# Exploring a nanobody's interface with a DUF7716 protein

The target is a DUF7716 domain-containing protein from Bacillota.

Target sequence: MEKLMVLRDILNNIEQFEWSDDLFLPEDETWSLDTKGAVLPDDIDDMENDSDEIPKFAKEHNLKYVLGIDSVRGIISNISDQKASCTDNDLFEAFLYYYDNDAFLVIE

Starting nanobody, numbered sequentially along the chain: QLQLVESGGGLVQAGGSMRLSCAASRNIDRTSMGWHRQAPGKQRELVAKISIFGSGSADSVKGRFTISRDNTKNTVYLQMNSLKVEDTAVYYCAAILRGSDYRYWGQGTQVTVSS

Here is the predicted structure of the unmutated complex.
Amino acid sequence: MEKLMVLRDILNNIEQFEWSDDLFLPEDETWSLDTKGAVLPDDIDDMENDSDEIPKFAKEHNLKYVLGIDSVRGIISNISDQKASCTDNDLFEAFLYYYDNDAFLVIE
Amino acid sequence: QLQLVESGGGLVQAGGSMRLSCAASRNIDRTSMGWHRQAPGKQRELVAKISIFGSGSADSVKGRFTISRDNTKNTVYLQMNSLKVEDTAVYYCAAILRGSDYRYWGQGTQVTVSS
């Protein structure tokens, strides 16, 4: 069932989503751990039209495509390899850094 | 703009193999790429996906289809083995560019599996 979820919960439960799913977050705000977004299947029939390629649920809630779940899993795996007990903020910082920089965050 | 051109489709007997190619008009090294298919009267469905984090395939083709990428040729492949009649479909290559909210599609290539 499609629903809005808090980003904190998405990041902490990333393995429970389908590998082929995509993450969507609000278009018009600065994101935080409390931001509500959605994890939606790669289902072409659910999209508004070919030119938009945006799932109906995402469009209705003003969400934009952020990253595939496979990518978010890889980001989390990367930061977890660098720090044994990642906090919510560690996951969020790694996620945002990758989204903004097209590169993994490196902890010194 | 990114252009995608599929090739390699055709007629094949059940149990046979076929490799599809998807040539991209520019660099796809860090691009999430996928193969989808649409059988007559059916929804278009994801078959396989590849990114810098690895690759995977749908349960319906797991163990039979493998996606791969040759970044020196800007080309993505779909190796299809142990083909079944139900694999008959038009196969489409797709890409989502980083920072984009939409996908680019190729024109599709027909795969027909005969019994």
């Amino acid at each position: 069932m499609e629903k809005l979820m808090v980003l904190r919960d998405i990041l902490n439960n990333i393995e429970q989503f389908e590998w082929s799913d995509d993450l969507f977050l609000p278009e018009d705000e600065t994101w935080s751990l409390d931001t509500k977004g959605a994890v939606l299947p790669d289902d072409i029939d659910d999209m508004e039209n070919d030119s938009d390629e945006i799932p109906k649920f995402a469009k209705e809630h003003n969400l934009k495509y952020v990253l595939g779940i496979d990518s978010v899993r890889g980001i989390i795996s990367n930061i977890s390899d660098q720090k044994a007990s990642c906090t919510d903020n560690d996951l969020f910082e790694a996620f945002l850094y990758y989204y903004d920089n097209d590169a993994f965050l490196v902890i010194e | 703009q990114l252009q995608l051109v599929e090739s390699g489709g055709g007629l094949v007997q059940a149990g046979g193999s076929m490799r599809l190619s998807c040539a991209a008009s520019r660099n796809i090294d860090r691009t999430s790429m996928g193969w989808h298919r649409q059988a007559p009267g059916k929804q278009r469905e994801l078959v396989a996906k590849i990114s810098i984090f690895g690759s995977g395939s749908a349960d319906s083709v797991k163990g039979r289809f493998t996606i791969s990428r040759d970044n020196t040729k800007n080309t993505v492949y779909l190796q299809m083995n142990s083909l079944k009649v139900e694999d008959t479909a038009v196969y489409y290559c797709a890409a989502i560019l980083r920072g984009s909210d939409y996908r680019y599609w190729g024109q599709g290539t027909q795969v027909t599996v005969s019994s």

All structures here are predicted, and every outcome comes from comparing computed interfaces rather than from measurement.

## 1. Lysine in place of Arg30

The nanobody's Arg30, in CDR1, forms a salt bridge with target Asp102 and hydrogen-bonds to its backbone. Given lysine here, the model would expect binding about equal to that of the starting design, which remains the reference, our best design so far.

Lys30 only grazes Asp102, suggesting that the arginine's contacts add little.

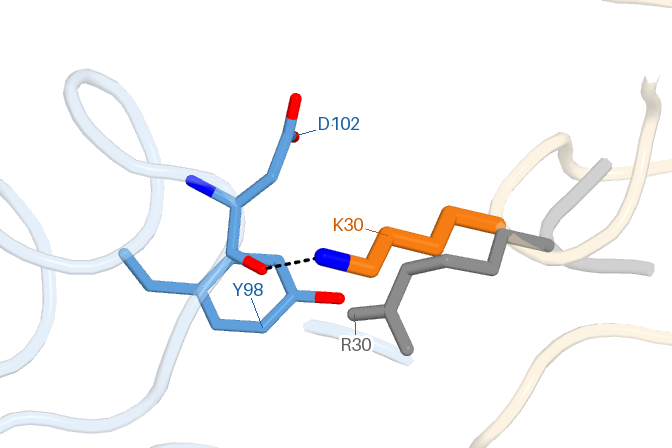
Lysine (orange) in place of Arg30 (gray), with target Tyr98 and Asp102 (blue). Only one of the repeated predictions is pictured each time, with dashes for its possible hydrogen bonds; a bond that most other predictions lack is treated as absent in the text.

## 2. Tyrosine in place of Arg30, serine in place of Lys49

While Arg30 pairs with target Asp102, Lys49 in CDR2 rests against target Trp19 and forms salt bridges with Asp22 and Asp70. This mutant's predicted grip on the target loosens.

The model cannot place it reliably. Losing a positive charge among aspartates is a plausible cause, though the replacements are not tested separately.

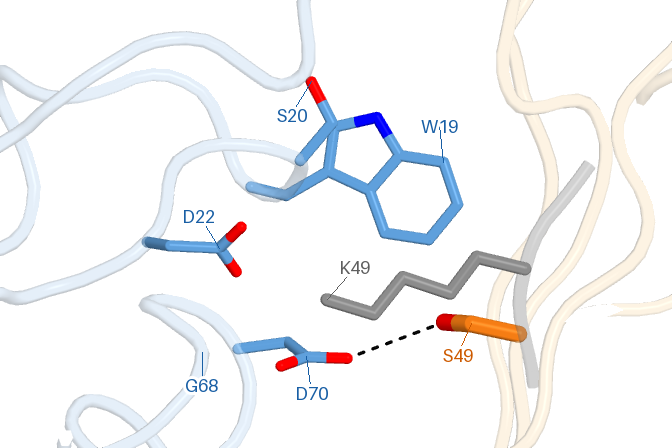
Serine in place of Lys49, with target Trp19, Asp22 and Asp70.

## 3. Alanine in place of Arg30, glutamate in place of Arg103

Both arginines make salt bridges: Arg30 to target Asp102, and Arg103, in CDR3, to target Asp22 and Asp42. Per the model, replacing them this way probably lowers affinity.

No dependable binding arrangement emerges. The aspartates would likely repel glutamate, but the alanine may share the blame.

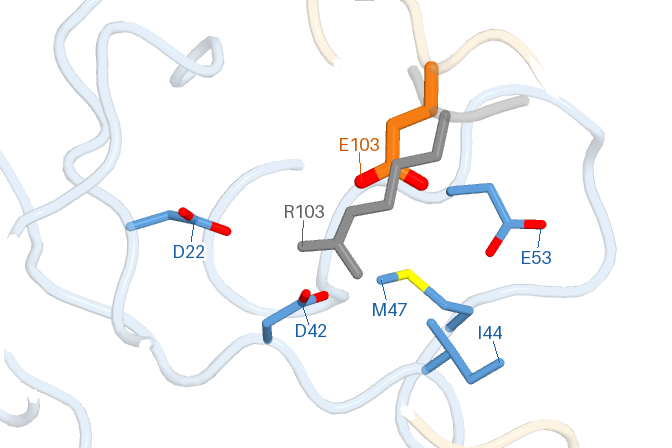
Glutamate in place of Arg103, with target Asp22, Asp42 and Glu53.

## 4. Methionine in place of Lys49

This time Lys49, the partner of target Trp19, Asp22 and Asp70, changes alone. Given methionine, the model would expect diminished binding.

The mutant's placement is uncertain. Methionine has much of lysine's length but no charge, so the charged tip appears to be what this acidic patch needs.

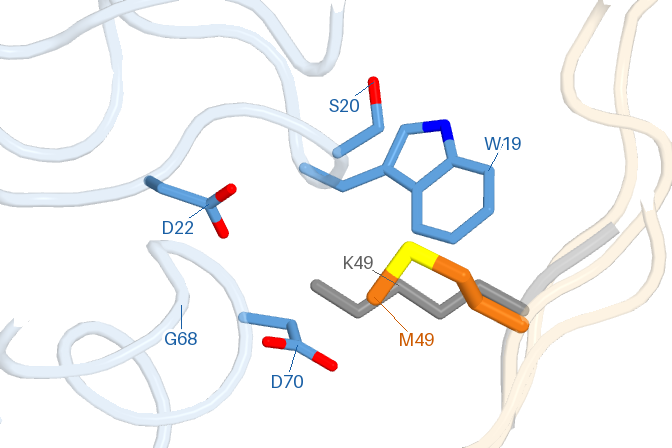
Methionine in place of Lys49, with target Trp19, Asp22 and Asp70.

## 5. Glycine in place of Ser51, tyrosine in place of Ser57

In CDR2, Ser51 hydrogen-bonds to target Asp70, and Ser57 just brushes target Trp19. The modelled grip tightens, and this mutant becomes the reference.

Neither new residue does much directly: Gly51 grazes target Ser71, and Tyr57 grazes Trp19. The nanobody shifts, however, bringing its Ser32 against target Tyr65. Its Lys49 trades a salt bridge with target Asp70 for one with Asp42 and bonds to the backbone of target Ser20, while its Arg103 lets go of target Asp22. The benefit may come from this reseating, and neither replacement can be credited alone.

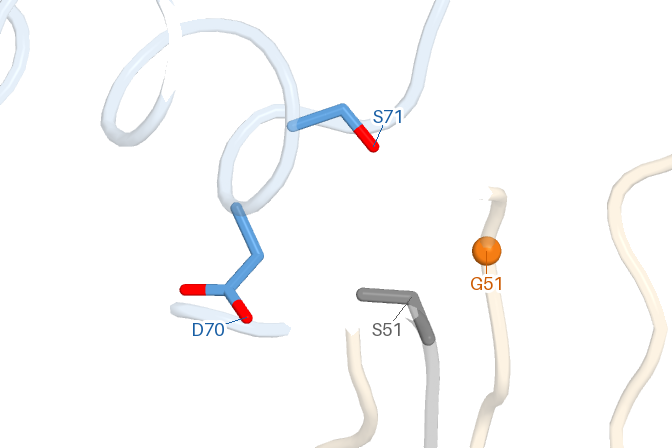
Glycine in place of Ser51, with target Asp70 and Ser71.

## 6. Threonine in place of Ser32, asparagine in place of Asp101, arginine in place of Tyr102

Ser32 in CDR1 lies against target Tyr65. In CDR3, Asp101 touches target Ile54 and forms a salt bridge with Lys64, while Tyr102 has no consistent partner. Per the model, these replacements together probably lower affinity.

Thr32 and Arg102 scarcely reach the target. Asn101 keeps its packing and bonds to the backbone of Tyr65, but the salt bridge is gone. So are the links from nanobody Lys49 to target Asp42 and from nanobody Ser100 to Tyr65. Any of these losses could matter.

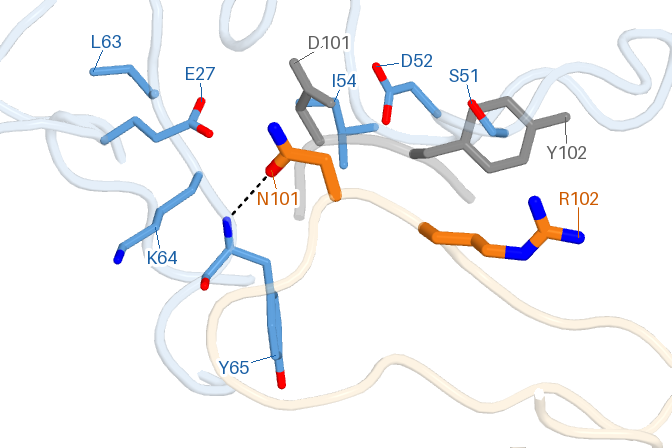
Asparagine in place of Asp101 and arginine in place of Tyr102, with target Asp52, Ile54, Lys64 and Tyr65.

## 7. Lysine in place of Arg98

Arg98 in CDR3 leans on target Tyr99, bonds to its backbone and forms a salt bridge with target Asp102. Given lysine, the model would expect weaker binding.

Lys98 keeps all those interactions, so its own contacts do not explain the result. Nanobody Ser32 does lose its packing against target Tyr65, which may contribute.

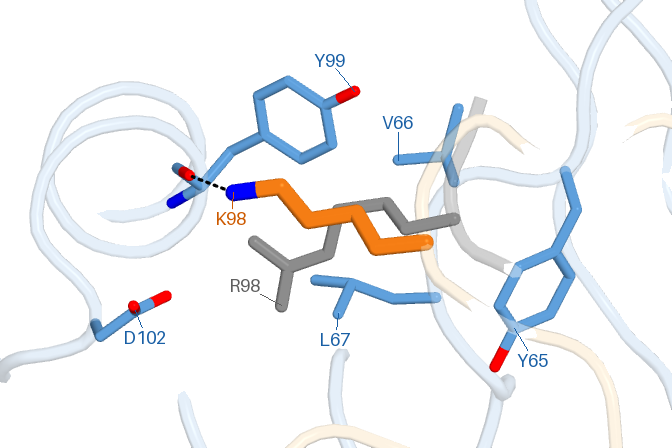
Lysine in place of Arg98, with target Tyr65, Tyr99 and Asp102.

## 8. Valine in place of Gly54

Gly54 in CDR2 makes no lasting contact with the target. With valine, the predicted grip tightens, and Val54 joins the reference.

The valine only skims target Asp70. Elsewhere, nanobody Ile52 settles against target Asp102 and nanobody Arg98 against target Tyr65, while Lys49 leaves target Trp19. Valine is less flexible than glycine, so it may help by steadying the loop.

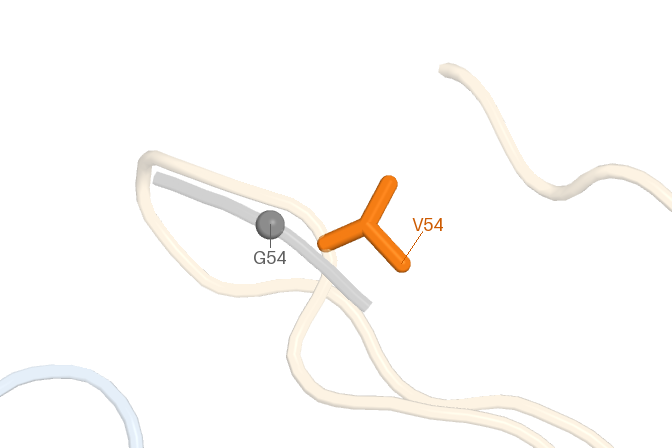
Valine in place of the nanobody's Gly54.

## 9. Tyrosine in place of Arg30, leucine in place of Lys49, tryptophan in place of Ser100

Arg30 now engages target Asp100 and Asp102, and Lys49 holds target Ser20, Asp22 and Asp42. Ser100 in CDR3 bonds backbone to backbone with target Tyr65. Per the model, this combination probably lowers affinity sharply.

There is no trustworthy structure to inspect. Removing the charge at position 49 is again a likely cause, and the new aromatic rings may add crowding.

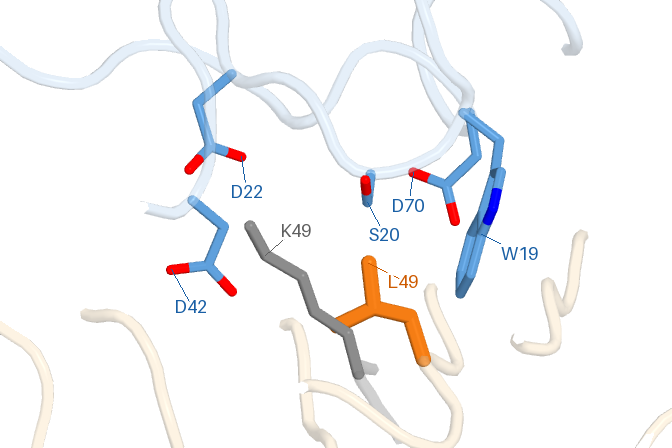
Leucine in place of Lys49, with target Ser20, Asp22 and Asp42.

## 10. Tyrosine in place of Arg98

In the reference, Arg98 lies against target Tyr65 and Tyr99, bonds to the latter's backbone and pairs with target Asp102. Given tyrosine, the model would expect improved binding, and the replacement is carried forward.

The new ring nestles against target Leu67 and Tyr99. Nanobody Ser32 gains a hydrogen bond to Tyr65, and Lys49 regains target Trp19 and bonds to the backbone of Asp21. Neither position 98 nor Arg30 keeps its salt bridge to Asp102. Together with the lysine result, this suggests that fit against a hydrophobic surface matters more here than charge.

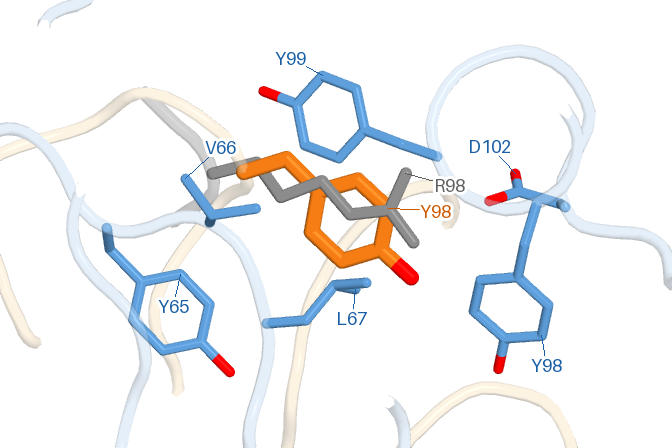
Tyrosine in place of Arg98, with target Tyr65, Leu67, Tyr99 and Asp102.

## 11. Leucine in place of Phe53

Phe53 in CDR2 sits against the target's Tyr98, Ala103 and Phe104. The leucine mutant's computed grip neither tightens nor loosens appreciably, so the reference keeps phenylalanine.

Leu53 covers the same residues, and its backbone bonds to target Tyr98. Nanobody Arg30 recovers its salt bridge, and the nanobody's own Tyr98 meets target Tyr65. Position 53 seems to accept a sizeable hydrophobic side chain with or without a ring.

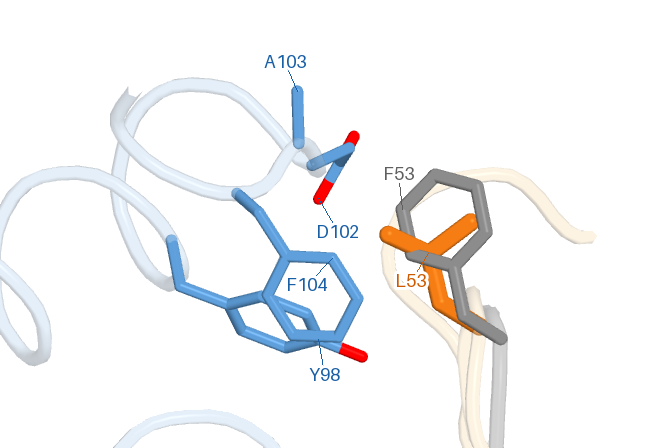
Leucine in place of Phe53, with target Tyr98, Ala103 and Phe104.

## 12. Lysine in place of Val54

By now Val54 rests against Asp70 and Ser71 on a target helix. Per the model, lysine here probably cuts affinity greatly.

The model finds no convincing way to seat this mutant. Although an aspartate is close by, the site may have too little room for a long, charged side chain.

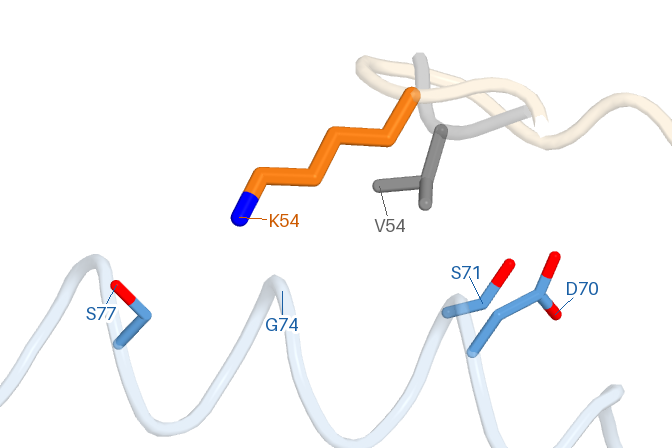
Lysine in place of Val54, overlaid on the reference pose, with target Asp70, Ser71 and Gly74.

## 13. Phenylalanine in place of Ser32

Ser32 both touches target Tyr65 and hydrogen-bonds to it. With phenylalanine, the predicted grip loosens dramatically.

The resulting complex is too uncertain to read contacts from. Phenylalanine lacks serine's hydroxyl and is far larger, so it probably crowds the tyrosine while giving up the bond.

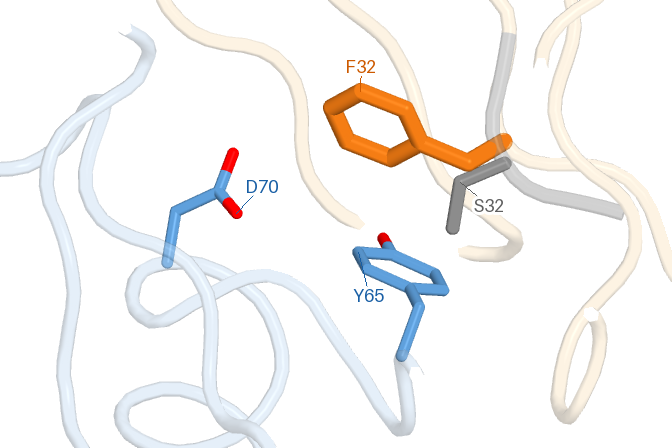
Phenylalanine in place of Ser32, with target Tyr65 and Asp70.

## 14. Lysine in place of Arg30, tryptophan in place of Lys49, leucine in place of Phe53

Arg30 bonds to the backbone of target Tyr99, and Phe53 covers target Tyr98, Ala103 and Phe104. Lys49 engages the target from Trp19 through Asp22, along with Asp70. Given these replacements, the model would expect greatly diminished binding.

No reliable pose results. Lys30 and Leu53 were each about neutral alone, albeit Lys30 in an earlier design. Suspicion therefore falls on tryptophan, which is bulky and cannot form lysine's salt bridges.

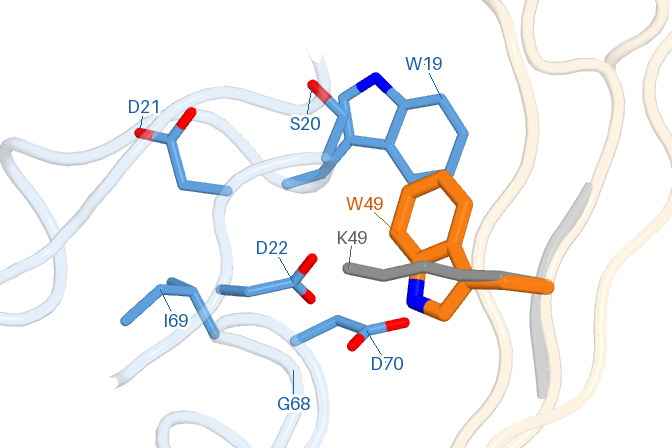
Tryptophan in place of Lys49, overlaid on the reference pose, with target Trp19, Asp21, Asp22 and Asp70.

## 15. Arginine in place of Tyr102

The nanobody's Tyr102 currently lies against Glu53 in an acidic target loop. The arginine mutant's modelled grip tightens, making it the reference.

Arg102 rests against target Asp52, as nanobody Arg103 now does too, and nanobody Asp101 gains a backbone-to-backbone bond with target Ile54. A positive side chain plausibly draws CDR3 and this loop together. Mutant 6 also carried this arginine, so its setback probably reflects the accompanying replacements or the earlier background.

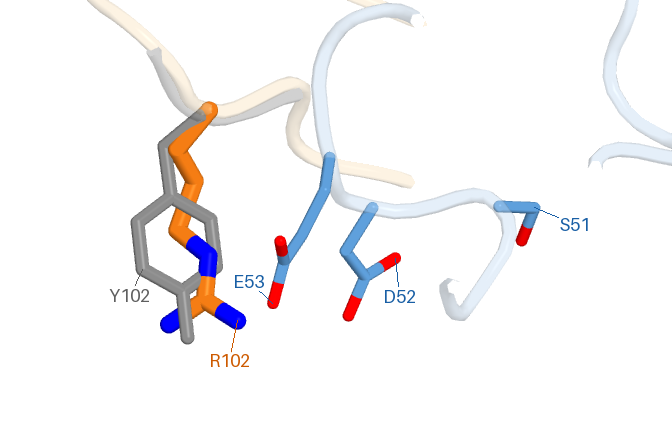
Arginine in place of Tyr102, with target Ser51, Asp52 and Glu53.

## 16. Serine in place of Asp101

Asp101 sits against target Ile54, with a hydrogen bond joining their backbones. Per the model, serine here probably lowers affinity by a wide margin.

Ser101 still touches Ile54, but the bond disappears. Distant contacts also change: nanobody Tyr98 loses a hydrogen bond to target Asp102, for example, while Arg30 regains its salt bridge there. Aspartate may hold CDR3 in a useful shape, which would also fit mutant 6, though the contacts hardly explain so large a drop.

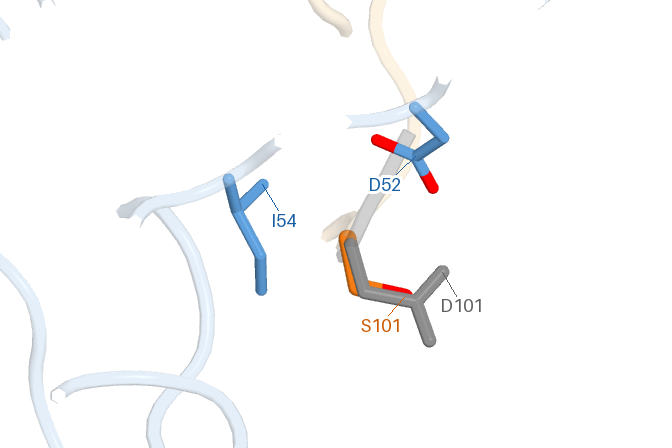
Serine in place of Asp101, with target Asp52 and Ile54.

## 17. Asparagine in place of Ile52, tyrosine in place of Phe53, methionine in place of Tyr57

In CDR2, Ile52 touches target Asp102 and bonds through its backbone to target Tyr98. Phe53 covers target Tyr98, Ala103 and Phe104, and Tyr57 brushes target Trp19. Given all three replacements, the model would expect improved binding, and they enter the reference.

Asn52 hydrogen-bonds to the backbone of Asp102, Tyr53 preserves the ring's packing, and Met57 stays peripheral. Nanobody Lys49 adds contacts with target Trp19 and Ser20. The new polar bond may help, but no replacement is isolated here.

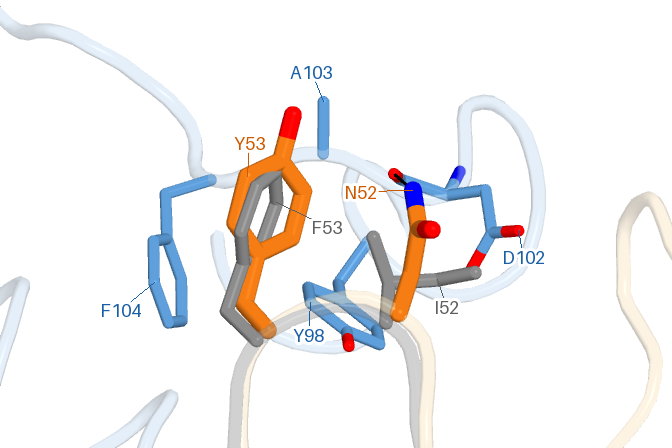
Asparagine in place of Ile52 and tyrosine in place of Phe53, with target Tyr98, Asp102, Ala103 and Phe104.

## What this target wants from a binder

Mutant 17 is the best design overall, predicted to bind far better than the starting nanobody through a confidently modelled interface. It carries Gly51, Asn52, Tyr53, Val54, Met57, Tyr98 and Arg102.

Final sequence: QLQLVESGGGLVQAGGSMRLSCAASRNIDRTSMGWHRQAPGKQRELVAKIGNYVSGMADSVKGRFTISRDNTKNTVYLQMNSLKVEDTAVYYCAAILYGSDRRYWGQGTQVTVSS

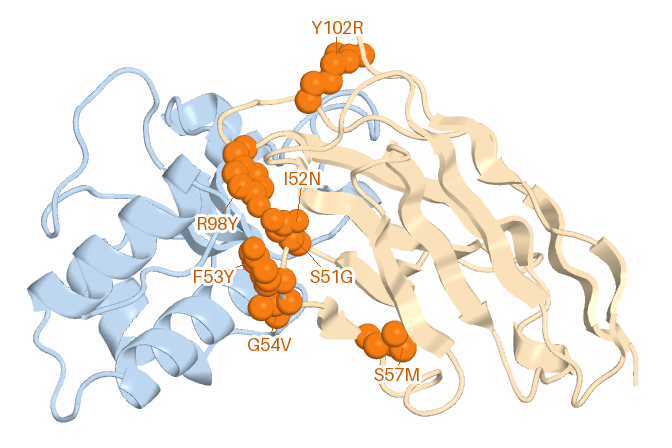
The final complex, with the target pale blue, the nanobody pale orange and side chains that differ from the start as orange spheres.

The predictions favor positive charge at particular sites on this acidic target. The clearest is nanobody Lys49, between target Asp22 and Asp70: every mutant that replaces it fares worse. In CDR3, Arg102 pairs with target Asp52, and Arg103 with target Asp22 and Asp42, although Arg103 is tested only in combination. Salt bridges to target Asp102 appear dispensable.

On the target's hydrophobic patches, the predictions favor packing. That means tyrosine at nanobody position 98, against target Leu67 and Tyr99, and an aromatic residue or leucine at position 53, against target Tyr98, Ala103 and Phe104. They also favor the nanobody's small, polar Ser32 beside target Tyr65, its compact Val54 against the helix at target Asp70, and its Asp101 beside target Ile54 and Lys64, within a stretch of CDR3 that bonds to the target's backbone. The nanobody's Gly51, Asn52, Tyr53 and Met57 are supported only as parts of combinations.

The predictions argue against an uncharged residue at nanobody position 49, a bulky ring at 32, lysine at 54 or 98, serine at 101 and, less certainly, a negative charge at 103.